Designing a minibinder against Tai4

The starting design is a helical minibinder of 74 residues. Its target is Tai4 from Neisseria, an amidase immunity protein of the type VI secretion system.

Target sequence: MKQMLSIFLLLAIYILPAHAQQDSLLERRKLLQNWGFSHCLYHFGEGKWLKEDVGAASGVYFQAGGHQAPAYQAIKKFINNAMINSKETDSQNNKLIFYKCLKIYNSNEYKRMIKKMDKYS

Starting design: MKSLEELLEEFMDDNPISANAREKLMEALRKYVEAVENGEDSSETKDELRVVIESLFAGGISREQAEEALAALD

The two are predicted to dock like this:
């Protein structure tokens, strides 16, 4: 009885902090990931409404974010390079900015870049 | 003529930015100024500071103050 209580208390002590730390890490990654999508639409998008709305969104993710400036600079650089190298248009010559930004957001390369930014968190 | 540091302090005083964002801005500024004062290559720290200022501007805080700070940086 006494030994079983000690084991449970020790497990709770180690499990709870590790779980909270993991949740915080995943939240910080999501905030940076979403900042990058908002940046993509802000920088490459057109139209007053869109730029105002996604600019505000990027500010929200930046202000809530858990990374230092080098992370944002690295993500900005990654997205800008990926967008400059993307040449897709549709048959009506639309630039497909939303499609391209979302494609980058969902890419494995982007997800790996986000994980690499943990060192700036 | 105001220094970059003075412009950014005024920016932060005049605009409602979070304590977290203020810390990120001040750390980026410290790194840039240190590189410049030590005669070191400041291109990376300059770019880092630029993206922070741009992110705060995109967040709908004063465009004029952010543009003034970006001009002083460049």
């Amino acid at each position: 009885m006494k030994q079983m209580l000690s084991i449970f208390l020790l497990l709770a002590i180690y499990i709870l902090p590790a779980h909270a730390q993991q949740d915080s890490l995943l939240e910080r990654r999501k905030l940076l990931q979403n900042w990058g999508f908002s940046h993509c639409l802000y920088h490459f998008g057109e139209g007053k409404w869109l730029k105002e709305d996604v600019g505000a969104a990027s500010g929200v993710y930046f202000q809530a974010g858990g990374h230092q400036a080098p992370a944002y600079q690295a993500i900005k650089k990654f997205i800008n390079n990926a967008m400059i190298n993307s040449k897709e248009t549709d048959s009506q010559n639309n630039k497909l900015i939303f499609y391209k930004c979302l494609k980058i957001y969902n890419s494995n390369e982007y997800k790996r870049m986000i994980k690499k930014m943990d060192k700036y968190s | 003529m105001k220094s970059l540091e003075e412009l950014l302090e005024e920016f932060m005083d005049d605009n409602p930015i979070s304590a977290n964002a203020r810390e990120k801005l001040m750390e980026a500024l410290r790194k840039y100024v240190e590189a410049v004062e030590n005669g070191e290559d400041s291109s990376e720290t300059k770019d880092e500071l630029r993206v922070v200022i741009e992110s705060l501007f995109a967040g709908g805080i004063s465009r004029e103050q952010a543009e003034e700070a970006l001009a002083a940086l460049d």

The binder lays its third helix across target W35, F62, A69 and their neighbours, while its second helix and the preceding loop hydrogen-bond to the target around Q63 and G65. All structures and effects of edits described here are computed, not measured. Each variant is made from the parent, the best design so far, and compared with it.

The first variant, K24->Y/V52->H, is expected to be a much weaker binder. In the parent, K24 on helix 2 hydrogen-bonds to target Y72 and the backbone of F62 and G65, while V52 on helix 3 rests against target F62 and A69. Two new rings may crowd this area, but the variant has no reliable pose to check.

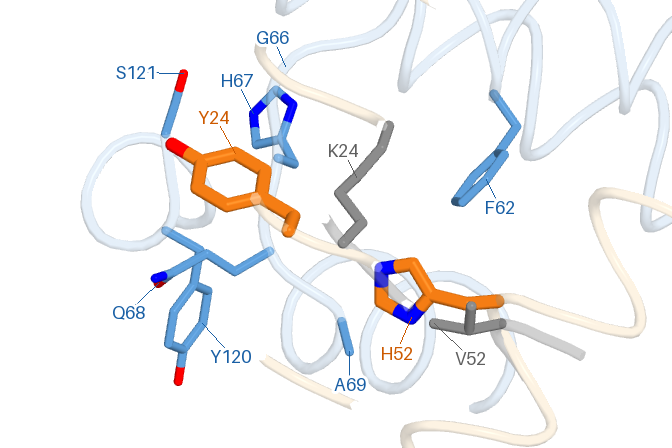
K24->Y/V52->H near target F62, Q68 and A69, with old side chains gray, new ones orange and target residues blue. These views use one predicted model apiece and draw its polar contacts as dashes; the text counts only contacts that most of the models share.

A28->M/L56->H also ranks far lower, with no dependable placement. Binder A28 only grazes target A69, and binder L56 lies against target F62. Added bulk at the first site or polarity at the second could be responsible.

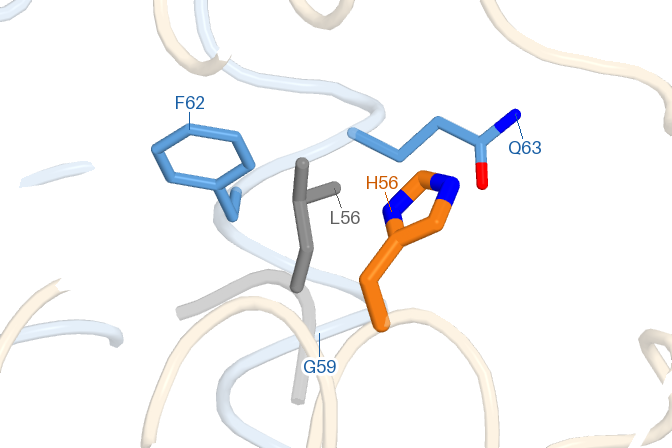
L56->H beside target G59, F62 and Q63.

With R22->K/S55->T, predicted binding is stronger, and this variant becomes the parent. Binder position 22 makes no lasting target contact with either residue. On helix 3, threonine keeps serine's hydrogen bond to target W35 and its contact with F62, and adds packing against target W35 and S58. Its extra methyl group plausibly improves the fit, although neither edit is tested alone.

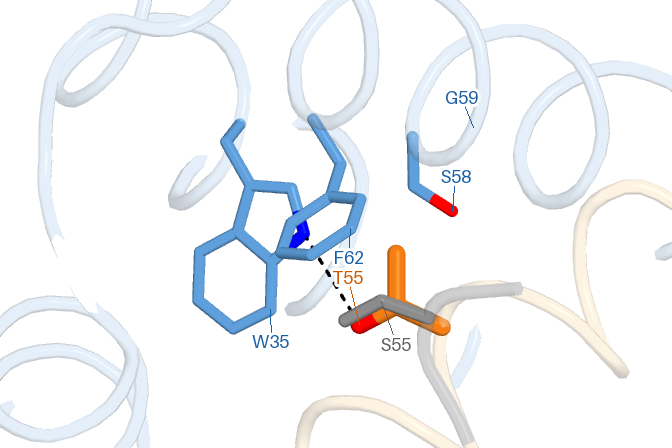
S55->T among target W35, S58, G59 and F62.

K24->L is expected to reduce affinity sharply. Leucine touches target F62 and Q68 but cannot make the hydrogen bonds of lysine's amino group. Nearby, binder N20 loses its bond to the backbone of target Q63, and binder A21 leaves target F62. Leucine appears to suit this backbone-lined site poorly.

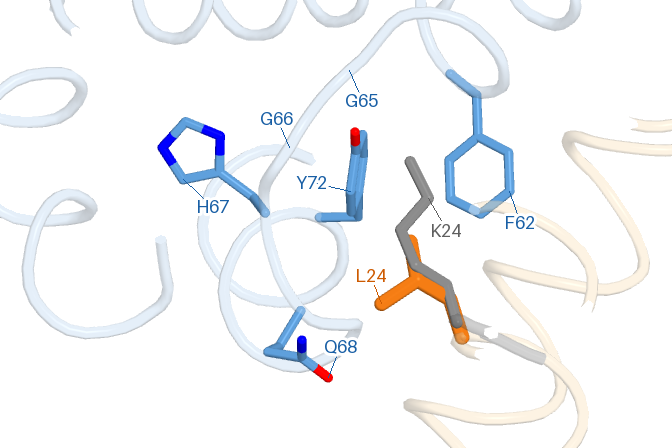
K24->L near target F62, G65, Q68 and Y72.

E44->D/E48->Q ranks about level with the parent, which stays. On helix 3, D44 brushes target Q73 and K77, where E44 had no stable contact. Binder Q48 keeps glutamate's packing against target A69, P70 and Q73 and adds a hydrogen bond to Q73, without evident benefit.

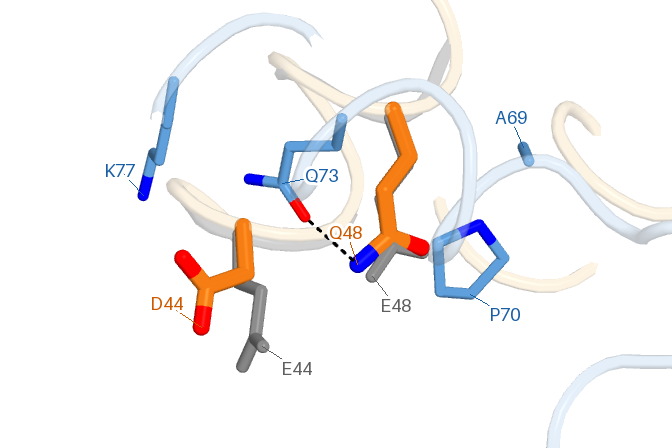
E44->D/E48->Q beside target A69, P70, Q73 and K77.

A58->G leaves predicted binding essentially unchanged and is not kept. Binder A58, on helix 3, touches target Y42 and G55 and shares a backbone hydrogen bond with target A56. Glycine holds none of these, while binder L56 gains contact with target Q63. Either alanine contributes little or the new contact compensates.

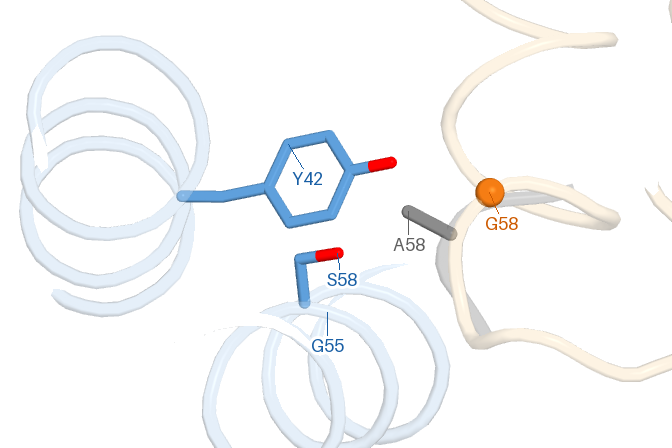
A58->G facing target Y42, G55 and S58.

For K24->V/E48->Q, the modelled interaction is about as strong as before, and the parent stays. Valine gives up lysine's hydrogen bonds but packs against target F62, Q68 and A69. Binder Q48 bonds to target Q73, and binder E44 now reaches target Q73 and forms a salt bridge with K77. Lysine's bonds are therefore not indispensable. Valine may fit better than the longer leucine, or the gains on helix 3 may offset a loss.

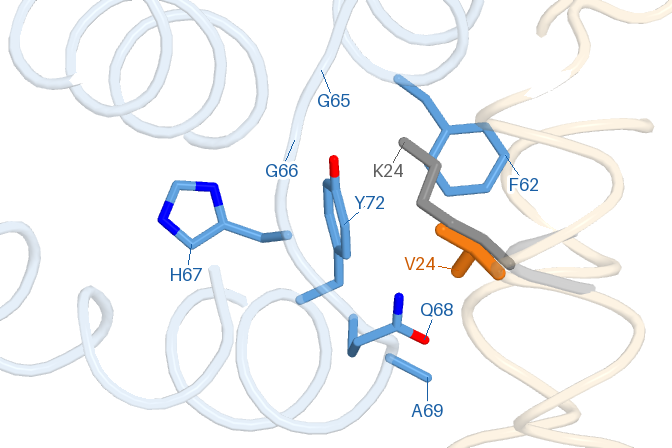
K24->V near target F62, Q68, A69 and Y72.

E48->Q alone makes no appreciable difference to the ranking and is set aside. Its packing is preserved, and binder Q48, E44 and D47 all gain hydrogen bonds to target Q73. Position 48 apparently needs no negative charge. Extra hydrogen bonds can bring little when they merely replace bonds to water.

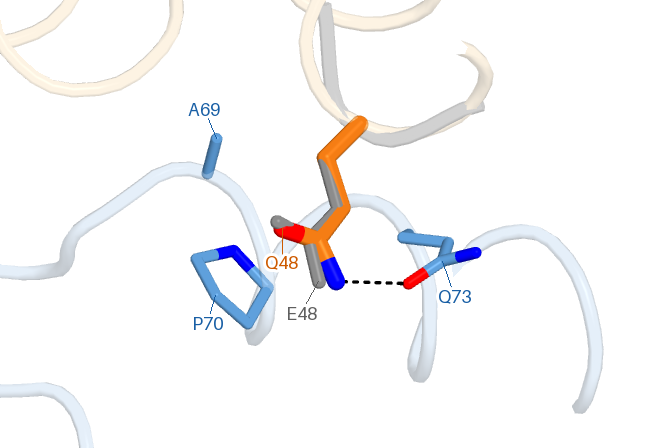
E48->Q against target A69, P70 and Q73.

K24->L/D47->W is expected to bind far more weakly and yields no trustworthy pose. Tryptophan replaces a small acid that touches target Q73 from helix 3. Since the leucine edit is already costly alone, the result says little about tryptophan.

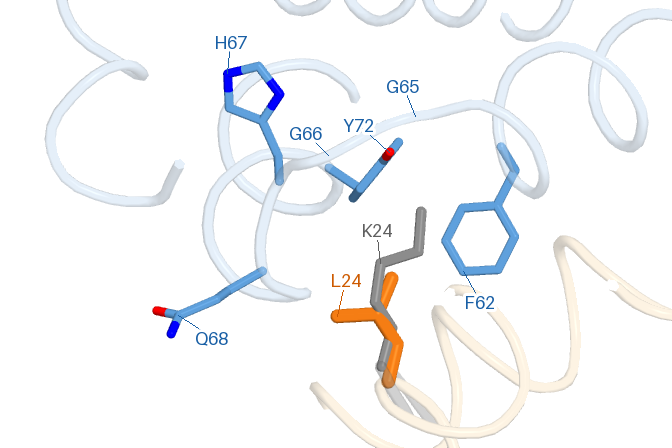
K24->L beside target F62, G65 and Y72.

With E48->M, the modelled interaction gets much weaker. Methionine still touches target A69 and P70 but loses Q73. Binder D47 also leaves target Q73, and binder V52 leaves target A69, although binder E44 gains polar contacts with target Q73 and K77. Given that glutamine is tolerated, position 48 seems to need a polar tip next to the target's Q73 amide.

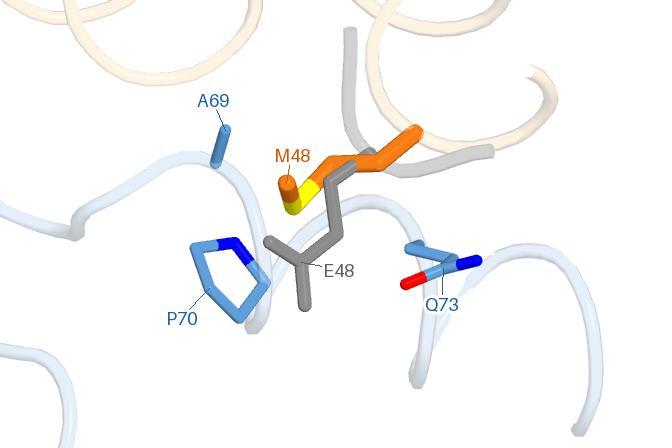
E48->M next to target A69, P70 and Q73.

E54->Q ranks much the same as the parent and is not carried forward. The salt bridge from helix 3 to target K76 becomes a hydrogen bond, suggesting that a neutral polar partner serves this lysine about as well as a charged one.

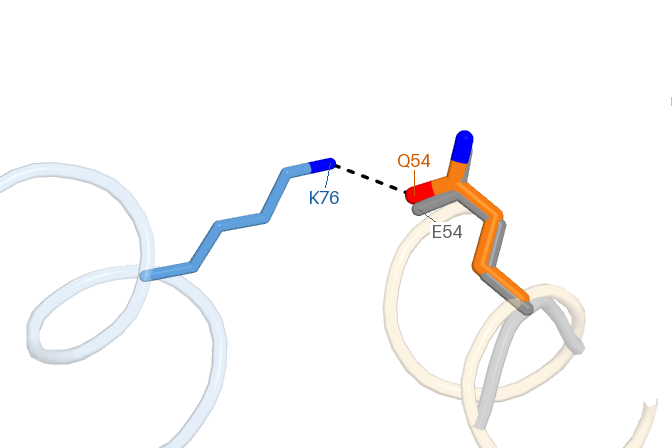
E54->Q beside target K76.

Predicted binding is far weaker for K24->E/E48->F, whose position on the target is uncertain. Glutamate cannot donate hydrogen bonds to the target's backbone carbonyls and may be repelled by them, while phenylalanine removes the polar tip beside target Q73. Either could account for the drop.

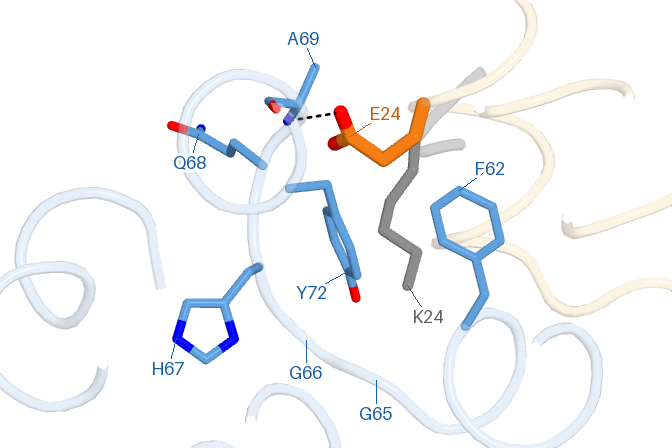
K24->E near target F62, G65, H67 and Y72.

F11->L is expected to enhance affinity greatly, and this variant becomes the parent. Position 11 lies on helix 1, and neither residue there holds a contact with the target. Binder S18 gains another hydrogen bond to target Q63, while binder T55 loses contact with target S58. These small shifts hardly explain the gain; leucine may instead help the binder's own helices settle together.

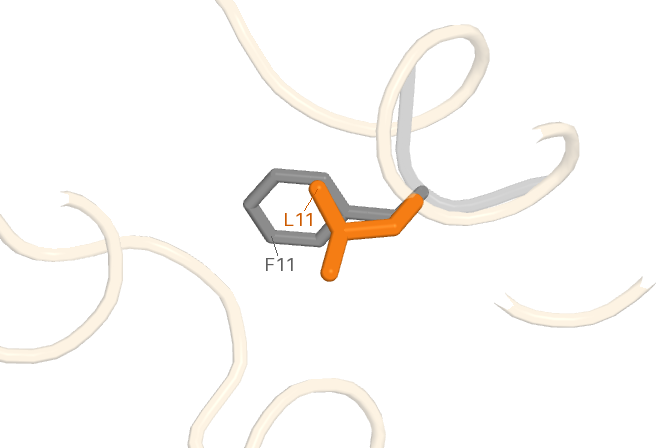
F11->L, with no target residue close enough to be drawn.

V52->A ranks far lower. Alanine still touches target F62 but no longer reaches A69, and binder S18 loses its added bond to target Q63. Removing two methyl groups probably leaves a gap in the hydrophobic centre of the interface.

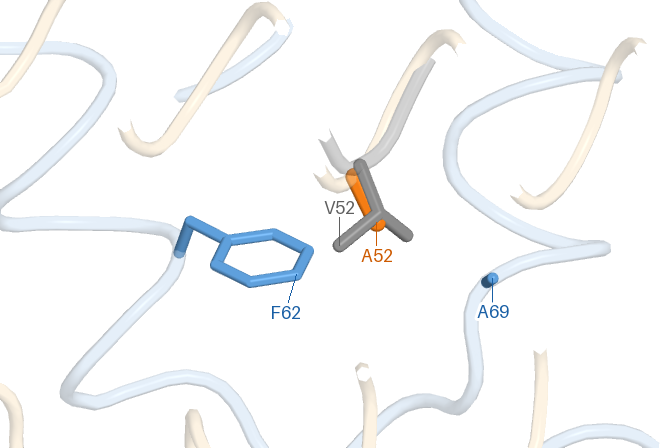
V52->A beside target F62 and A69.

A58->I is expected to be a considerably weaker binder. Isoleucine keeps contact with target Y42 but loses the packing on target G55 and the backbone bond to target A56. Binder G59 also loses its backbone bond to target G55. Since glycine is tolerated at position 58, the likely problem is bulk that holds the two backbones apart.

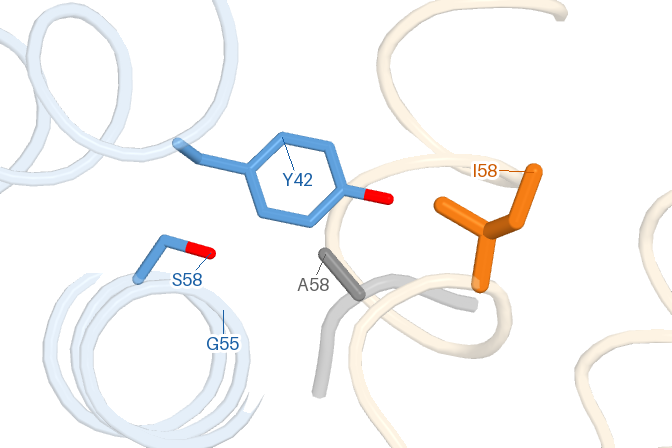
A58->I facing target Y42, G55 and S58.

K24->L/T55->N is expected to reduce affinity severely, and no convincing pose emerges. Asparagine lacks the methyl group that threonine offers to the target's W35 and F62 rings, but the leucine edit could explain the decline by itself.

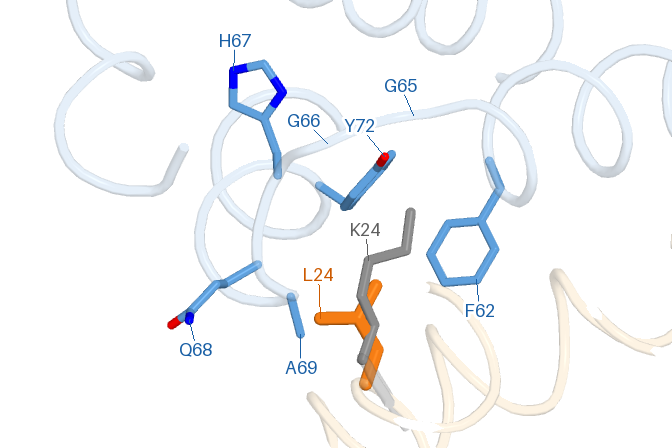
K24->L among target F62, Q68, A69 and Y72.

With K24->R/E54->A, predicted binding is weaker. Arginine keeps lysine's hydrogen-bond partners and adds the backbone of target H67, while alanine gives up the salt bridge to target K76. Binder S18 and N20 each lose a bond to target Q63, though binder R63 gains one to target Y42. The cost may come from leaving K76 unpaired or from accommodating the larger arginine.

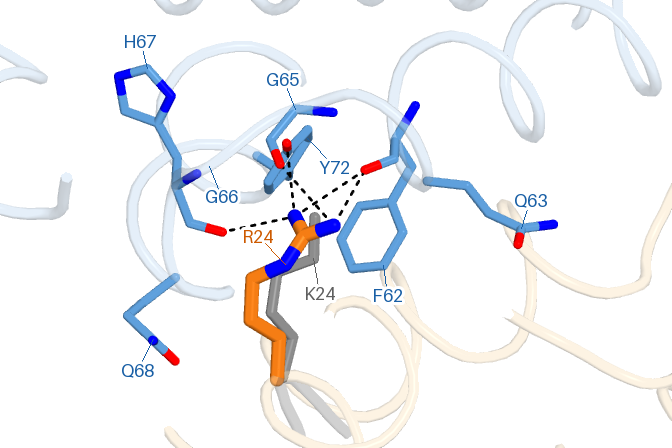
K24->R near target F62, G65, H67 and Y72.

T55->R/G59->D ranks far lower and has no credible pose. In the parent, T55 fits against target W35 and F62, and binder G59 shares a backbone hydrogen bond with target G55. Both edits put larger, charged side chains where the proteins approach closely, so crowding or buried charge is a reasonable guess.

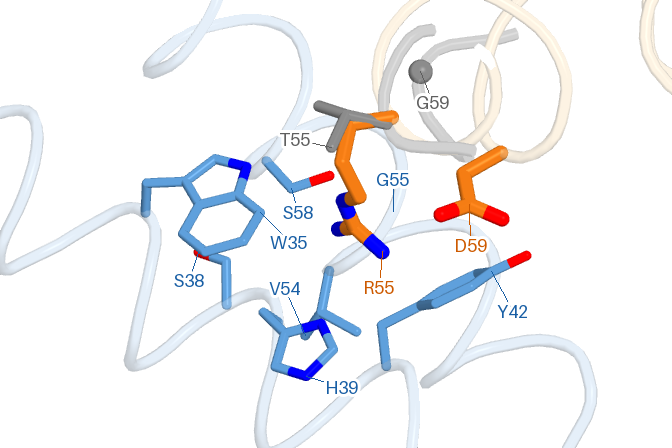
T55->R/G59->D laid onto the parent's pose, near target W35, Y42, G55 and S58.

The best design overall carries F11->L/R22->K/S55->T. It is expected to be a much stronger binder than the starting design, and its interface is predicted with confidence.

Final design: MKSLEELLEELMDDNPISANAKEKLMEALRKYVEAVENGEDSSETKDELRVVIETLFAGGISREQAEEALAALD

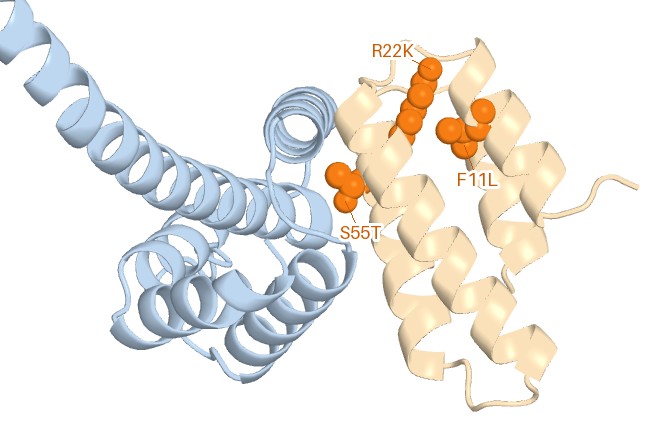
The final complex, with the target pale blue, the binder pale orange and side chains that differ from the start as orange spheres.

The predictions favor a compact hydrophobic centre, with binder V51, V52 and L56 covering the patch formed by target W35, F62, A69 and Y72. Position 52 does far better with valine than alanine. Threonine at binder position 55 offers both packing and a hydrogen bond to target W35, though its benefit is seen only together with K22. Binder position 58 should stay small, and G59 is best retained where the backbones meet.

Around this centre, the predictions favor polar partners: binder S18 and N20 for target Q63, glutamate or glutamine at binder position 48 beside target Q73, and either of those at position 54 for target K76. Lysine at binder position 24 satisfies the target backbone at F62 and G65, with valine an alternative seen only alongside Q48. Away from the interface, leucine is strongly preferred to phenylalanine at binder position 11. The clearest things to avoid in the binder are leucine at 24, methionine at 48, a shrunken side chain at 52 and bulk at 58.